A phenylalanine on one of the target's strands, set between a leucine and an arginine, offers its ring to the binder's helices. It belongs to a peptidase S24/S26A/S26B/S26C domain-containing protein from an Actinomycetes bacterium, and the binder is an 85-residue minibinder. Every structure and outcome here is computed, and no binding has been measured.

Target sequence: MTALTTIQIIGPSMEPCLRNNDVWVAKPGKVAHPGQIIVFREPGRPELLSVKRIDRATTDGWWVVADNPVGAIDSEQFGAVPFDAVVARLLFRIRPLFRRS

Starting binder: MSEEEEEAIEELLEMIKDDDDDIKEVLKEFIKHILKEYPPLPPDIREAIALYRKVKDKKEAKRLLAKLLYLFSKNGYYFETVKAQ

Predicted complex (target, then binder):
Amino acid sequence: MTALTTIQIIGPSMEPCLRNNDVWVAKPGKVAHPGQIIVFREPGRPELLSVKRIDRATTDGWWVVADNPVGAIDSEQFGAVPFDAVVARLLFRIRPLFRRS
Amino acid sequence: MSEEEEEAIEELLEMIKDDDDDIKEVLKEFIKHILKEYPPLPPDIREAIALYRKVKDKKEAKRLLAKLLYLFSKNGYYFETVKAQ
């Protein structure tokens, strides 16, 4: 049985989709596909949990990109995310439930 | 029920489309976790859960799930939250 996880988003790298302090519900596990947003242990800094969008699969893992490229740290900097490094994928935002227009 | 509450439920309904069985499964586990970790619950939440357990219509079940998510979010109910950057 898979435990439910909520993720607090830190920082601006996934704006406008994810904003700082947003809380999202995530499905734990290593199953993911291009276009989805994953939580993963950052290559080279495995104590750090990062959140990025899957751009494509590579032979070495997922190539991930920030939705907000300004100053972002993504696969351009740390390379492909090994498939085993994936912790969860985001499903939906639960806090805030909706935003000002 | 206010217009703000109705709009929030409608937005949640769109997030849990019929073809997103993973989201439905995750929502059911979320409800089970909240029931385990936060008793006793407010009467409106308990009533909604009781209705959800009895409903047979798929469309009504989905709306009740959305209402439960709204009520949980409004009351600050959640799992252990992990930070990611």

That phenylalanine is F92. At the start, binder helices 1, 2 and 4 cover it and the target's L91, R93, L97, F98 and K27, while the binder's C-terminal strand pairs with the target's T6 to I10 and reaches L49. Each round makes one or two swaps in the template, the best binder so far.

Under L12->R, predicted binding to the target is impaired. The binder's L12, in helix 1, rests against the target's L97, and with arginine there the model finds no convincing complex. A charge is probably hard to accommodate on this greasy surface. The template keeps leucine.

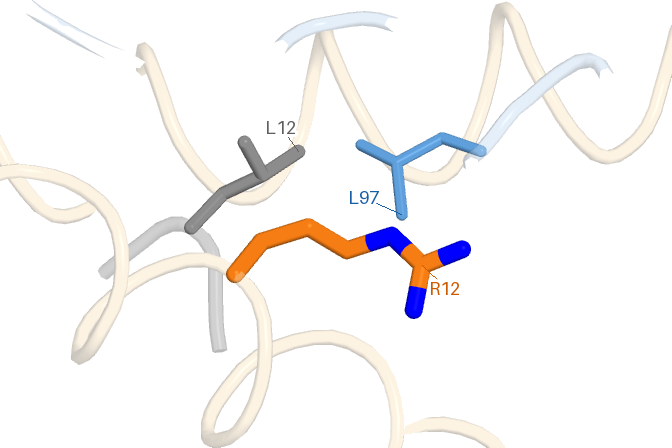
L12->R beside the target's L97, with the old side chain in gray, the new one in orange and target residues in blue. Only one of the repeated predictions is pictured each time, with dashes for its possible hydrogen bonds; the text follows the consensus of the predictions, so the two can differ.

With E29->M/E80->P, binding is predicted to be better, and this becomes the template. Position 29 in helix 2 moves from the target's M1 to its L4, a natural partner for methionine. Proline at 80 retains the backbone hydrogen bond to the target's T6 and may stiffen the loop leading into the strand. Either swap could be responsible.

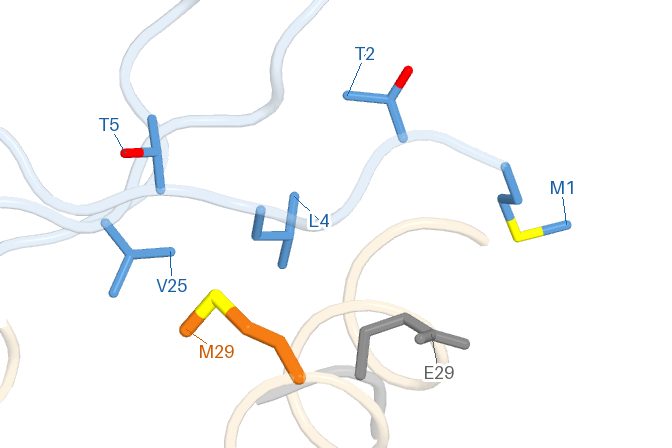
E29->M with the target's M1, T2, L4, T5 and V25.

Relative to the template, A84->I makes the predicted interaction weaker and is dropped. The strand alanine pairs its backbone with the target's Q8 and I10 and tucks its methyl against L49 and V51. Isoleucine gives no reliable pose, presumably because a branched side chain will not fit there.

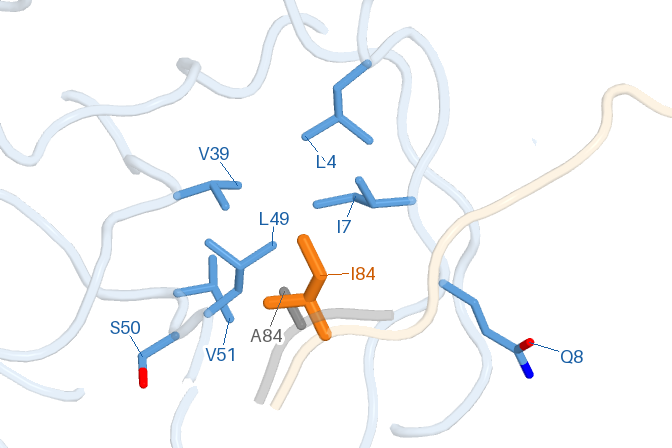
A84->I among the target's I7, Q8, L49 and V51.

Modelled binding is preserved under E11->K/T81->K, so the template stands. Lysine at 11 in helix 1 gives up the salt bridge to the target's R93 and lies on F98 instead. On the strand, lysine at 81 keeps the target's T6 and V23 and adds Q8. Either the salt bridge is dispensable or the new packing offsets its loss.

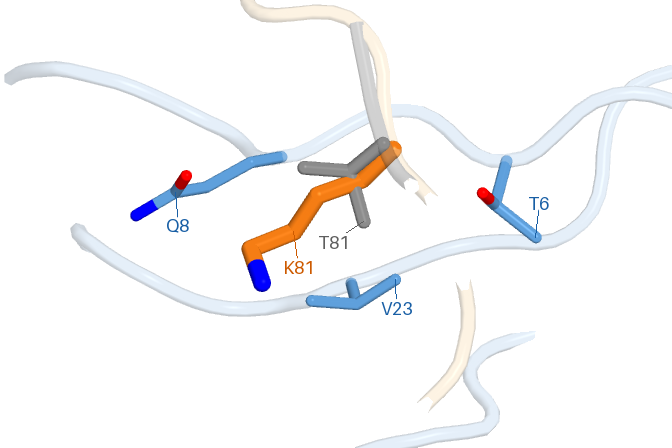
T81->K with the target's T6, Q8 and V23.

Under E11->D/F79->T, expected binding is worse, and neither swap is kept. No dependable complex emerges. Aspartate shortens the reach toward the target's R93, and threonine removes a loop ring that lay on its T6. Since the previous round tolerated losing the salt bridge, I suspect the ring, though the pair cannot settle it.

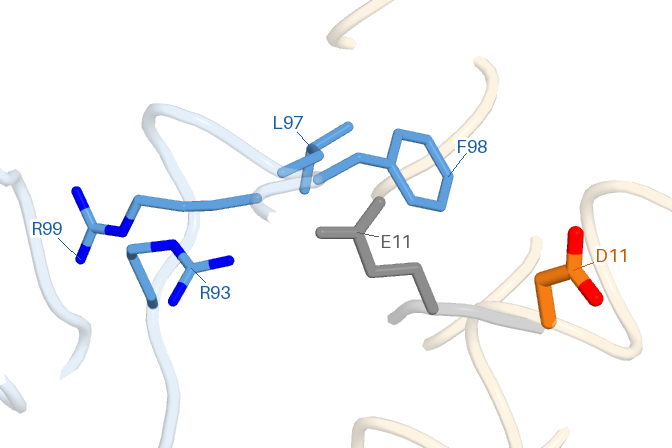
E11->D near the target's R93, L97, F98 and R99.

Y77->H/Q85->M makes the predicted interaction neither stronger nor weaker, and is not adopted. The loop tyrosine only grazes the target's R95, and histidine finds no stable partner. At the binder's C terminus, methionine lies on the target's I10 and L48 as glutamine did, keeping the backbone pairing with L49 but losing that with V51.

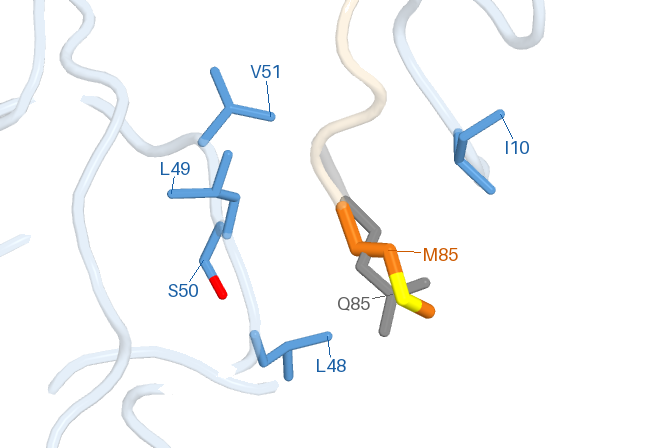
Q85->M with the target's I10, L48, L49 and V51.

Computed binding is preserved with Q85->I, and glutamine stays. Isoleucine also covers the target's I10 and L48, and pairs with both L49 and V51. Such different side chains doing equally well suggests that this position works mainly through its backbone.

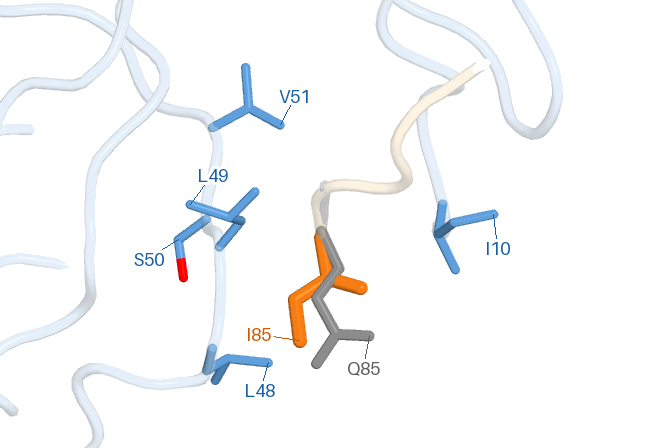
Q85->I against the target's I10, L48, L49 and V51.

Under K83->Y, predicted binding is unaffected, leaving the template as it is. Tyrosine lies across the target's Q8 and I10, just where the lysine lay. The lysine's aliphatic stem apparently supplies all the cover this spot rewards.

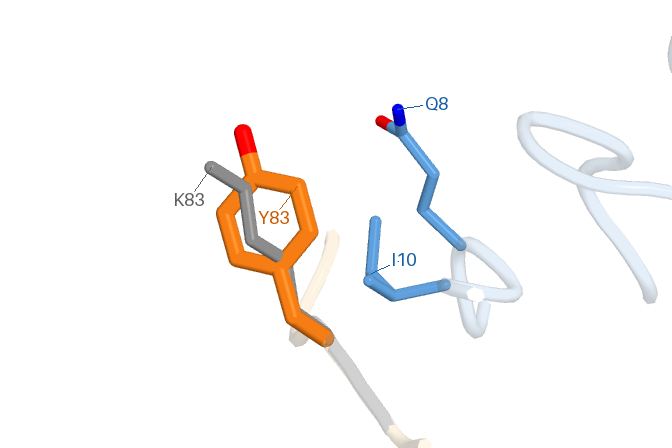
K83->Y over the target's Q8 and I10.

Compared with the template, L12->Y leaves the modelled interaction about as strong, and is set aside. The ring keeps the target's L97 and extends to I94. Taken with the arginine result, this suggests that position 12 has room for bulk but prefers it uncharged.

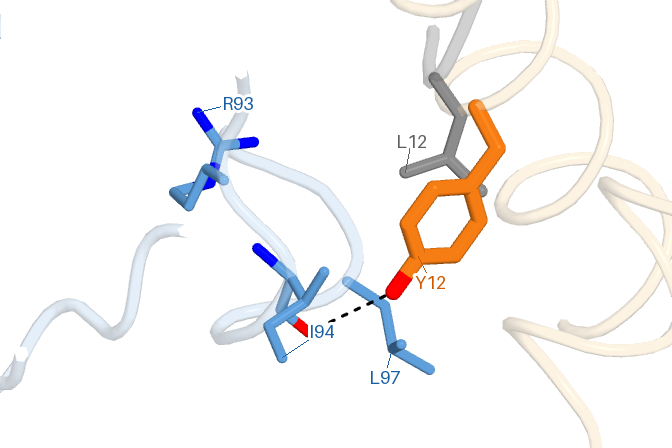
L12->Y with the target's R93, I94 and L97.

Predicted binding improves under E7->M/L69->A, and both swaps enter the template. The glutamate in helix 1 had no lasting partner, whereas methionine lies on the target's F98. Alanine in helix 4 still touches the target's F92, and the binder's F30 and T81 gain contacts with the target's L4 and T6. A smaller residue at 69 may let the binder settle closer, but the two effects are not separated.

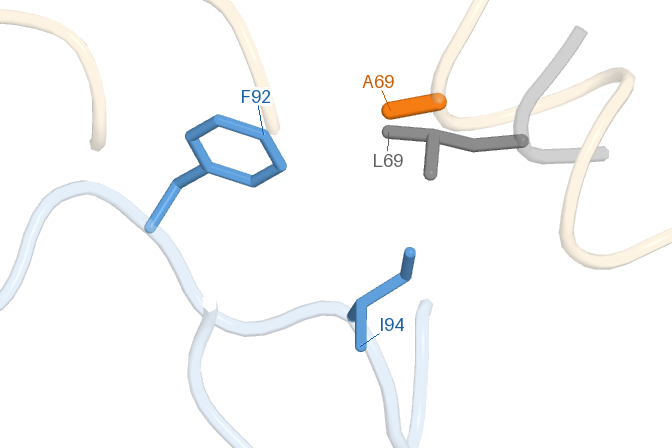
L69->A facing the target's F92 and I94.

With A69->V/F79->V, computed binding is worse, and the template is unchanged. Valine at 69 touches the target's I94 as well as F92, while valine at 79 keeps T6 but loses the L4 contact that phenylalanine made. Crowding at the first site or lost coverage at the second could explain it.

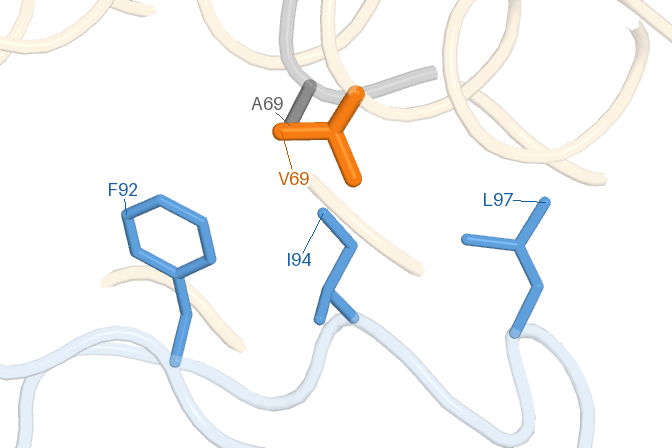
A69->V beside the target's F92, I94 and L97.

M7->R makes the predicted interaction neither stronger nor weaker than the template's, so methionine remains. Arginine also lies on the target's F98, and the binder's E4 joins it there. In this setting, either long side chain seems able to cover the ring.

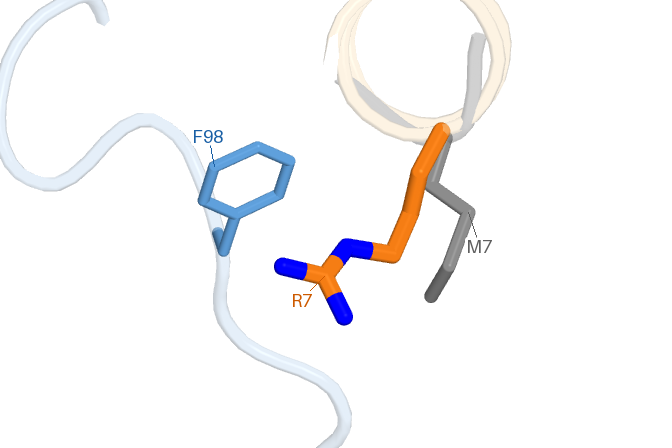
M7->R against the target's F98.

Binding is predicted to be impaired by A69->V/F79->S, which is discarded. Valine stays on the target's F92, but serine loses L4 and scarcely reaches T6, and the binder's E11 loses its salt bridge to the target's R93. Every replacement of F79 so far has accompanied a setback, which points toward the ring, although each came with a second swap.

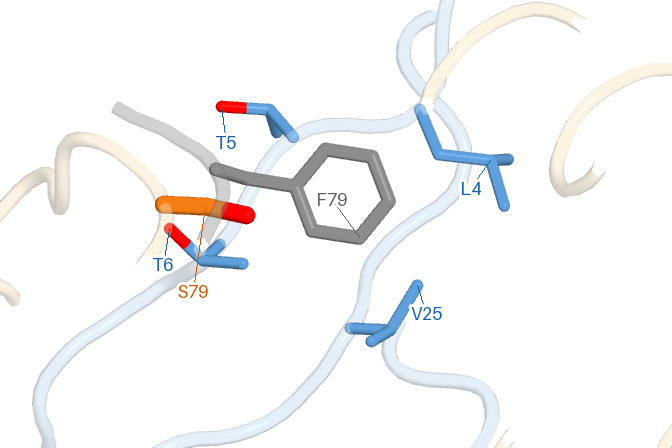
F79->S with the target's L4, T5, T6 and V25.

Under D22->L, modelled binding is better, and leucine joins the template. This helix 2 position surrenders salt bridges to the target's K27 and R89 but still packs against K27. Elsewhere, the binder's E11 and S73 gain hydrogen bonds to the target backbone at R99 and I94. Exposed salt bridges often contribute little, and leucine on the lysine's stem may seat the helices better.

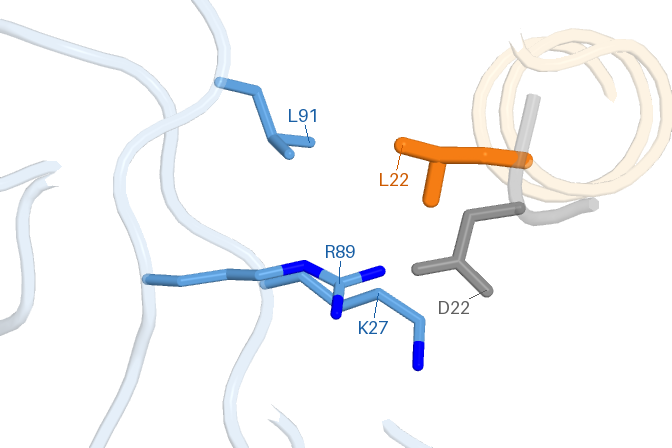
D22->L near the target's K27, R89 and L91.

Relative to the template, M15->F/V26->A makes the predicted interaction far weaker, and is rejected. The helix 1 methionine spans the target's W24, F92 and R93, whereas phenylalanine only brushes L91 and F92. Alanine in helix 2 loses valine's contact with the target's L91. A rigid ring probably cannot follow the surface as methionine does, and alanine may leave a gap, but their shares of the loss are unknown.

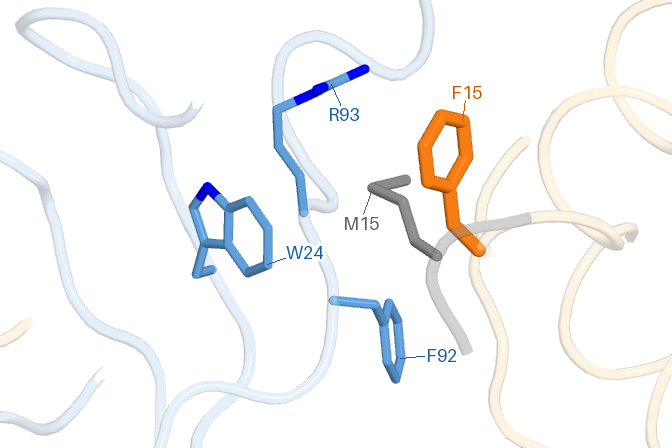
M15->F with the target's W24, F92 and R93.

Predicted binding is greatly improved by V82->Y, which becomes the template. The strand keeps its backbone pairing with the target's T6 and Q8, and the tyrosine adds packing on T5. The binder's F79 also gains the target's V25, and its S73 packs against I94. The ring likely covers surface that valine could not reach, steadying the neighbouring contacts.

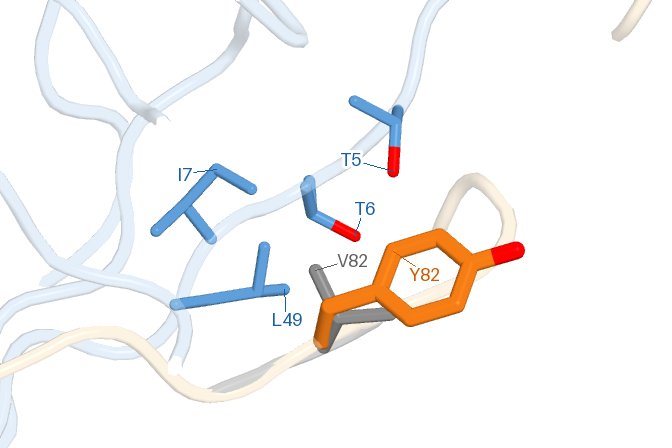
V82->Y among the target's T5, T6, I7 and L49.

Under M7->R/T81->R, expected binding is much worse, and neither is carried forward. Arginine at 7 stays on the target's F98. At 81, threonine's packing and side-chain hydrogen bond with the target's T6 give way to backbone bonds alone, and the binder's L12 and L22 lose the target's F92 and K27. The pair alone cannot apportion the loss.

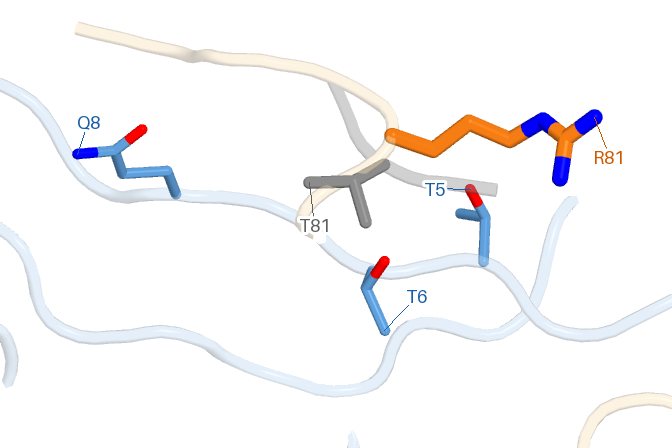
T81->R with the target's T5, T6 and Q8.

On its own, M7->R makes the predicted interaction much weaker than the present template's, so methionine is retained. Arginine still covers the target's F98 but now sits near its R100, and the binder's S73 loses its hold on I94. The swap was neutral before L22 and Y82 arrived, so the current pose may bring the like charges closer. It could also account for the previous round without any harm from R81.

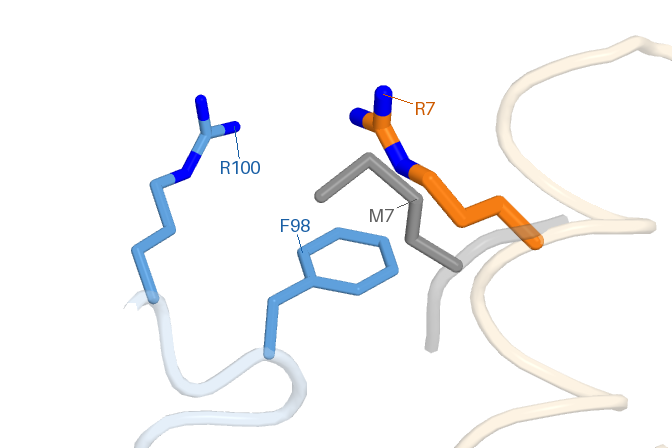
M7->R with the target's F98 and R100.

Computed binding is severely impaired under E4->D/L22->Q, and the template holds. In it, the binder's E4 in helix 1 lies on the target's F98 and its L22 on K27, but the variant has no trustworthy pose. Both swaps reduce nonpolar surface, yet earlier designs docked with aspartate at 22, so the contacts do not explain a loss this large.

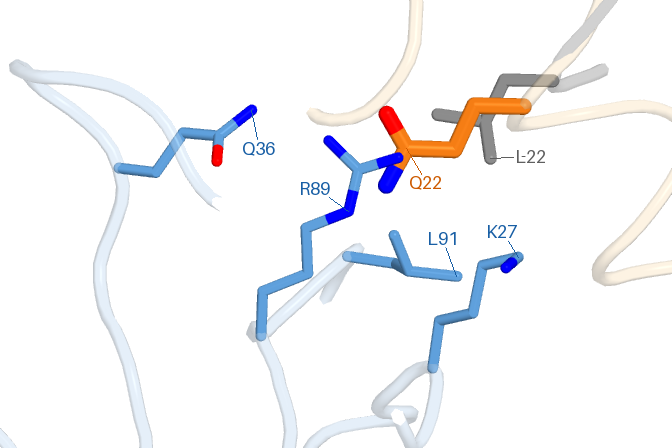
L22->Q, with the variant laid onto the template's pose, near the target's K27, R89 and L91.

The best design overall is the template reached with V82->Y, which also carries E7->M/D22->L/E29->M/L69->A/E80->P. It is predicted to bind far better than the starting binder, with a confidently modelled interface.

Final binder: MSEEEEMAIEELLEMIKDDDDLIKEVLKMFIKHILKEYPPLPPDIREAIALYRKVKDKKEAKRLLAKLAYLFSKNGYYFPTYKAQ

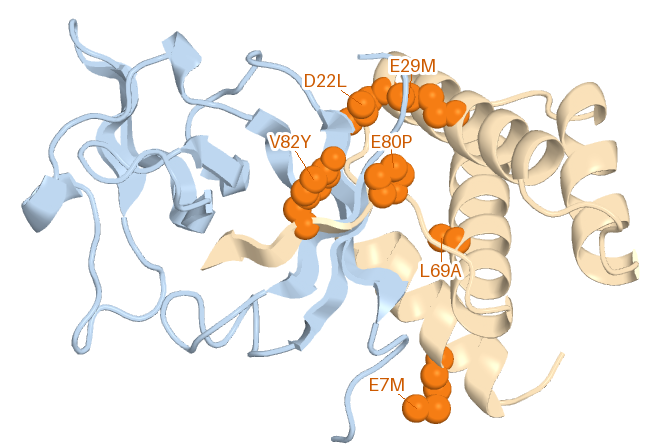
The whole final complex, with the target pale blue, the binder pale orange and side chains that differ from the start as orange spheres.

The predictions favor a binder that combines strand pairing with a largely nonpolar helical face. Binder residues 80 to 85 supply backbone bonds to the target's T6, Q8, I10, L49 and V51. Along that stretch, the preference is for tyrosine at 82 against the target's T5 and a small alanine at 84, while 83 and 85 are permissive. Just before it, a phenylalanine at 79 covering the target's L4, T6 and V25 looks worth keeping.

Around the target's F92 and L91, the favored binder has an uncharged hydrophobic residue at 12, flexible methionine at 15, valine at 26 and alanine at 69, though the last three were changed only in pairs. Methionines at 7 and 29 suit the target's F98 and L4, and leucine at 22 does better against its K27 than aspartate. The swaps to avoid, on these predictions, are arginine at 12 or at 7 near the target's R100, a bulky branched residue at 84, and probably any small substitute for the ring at 79.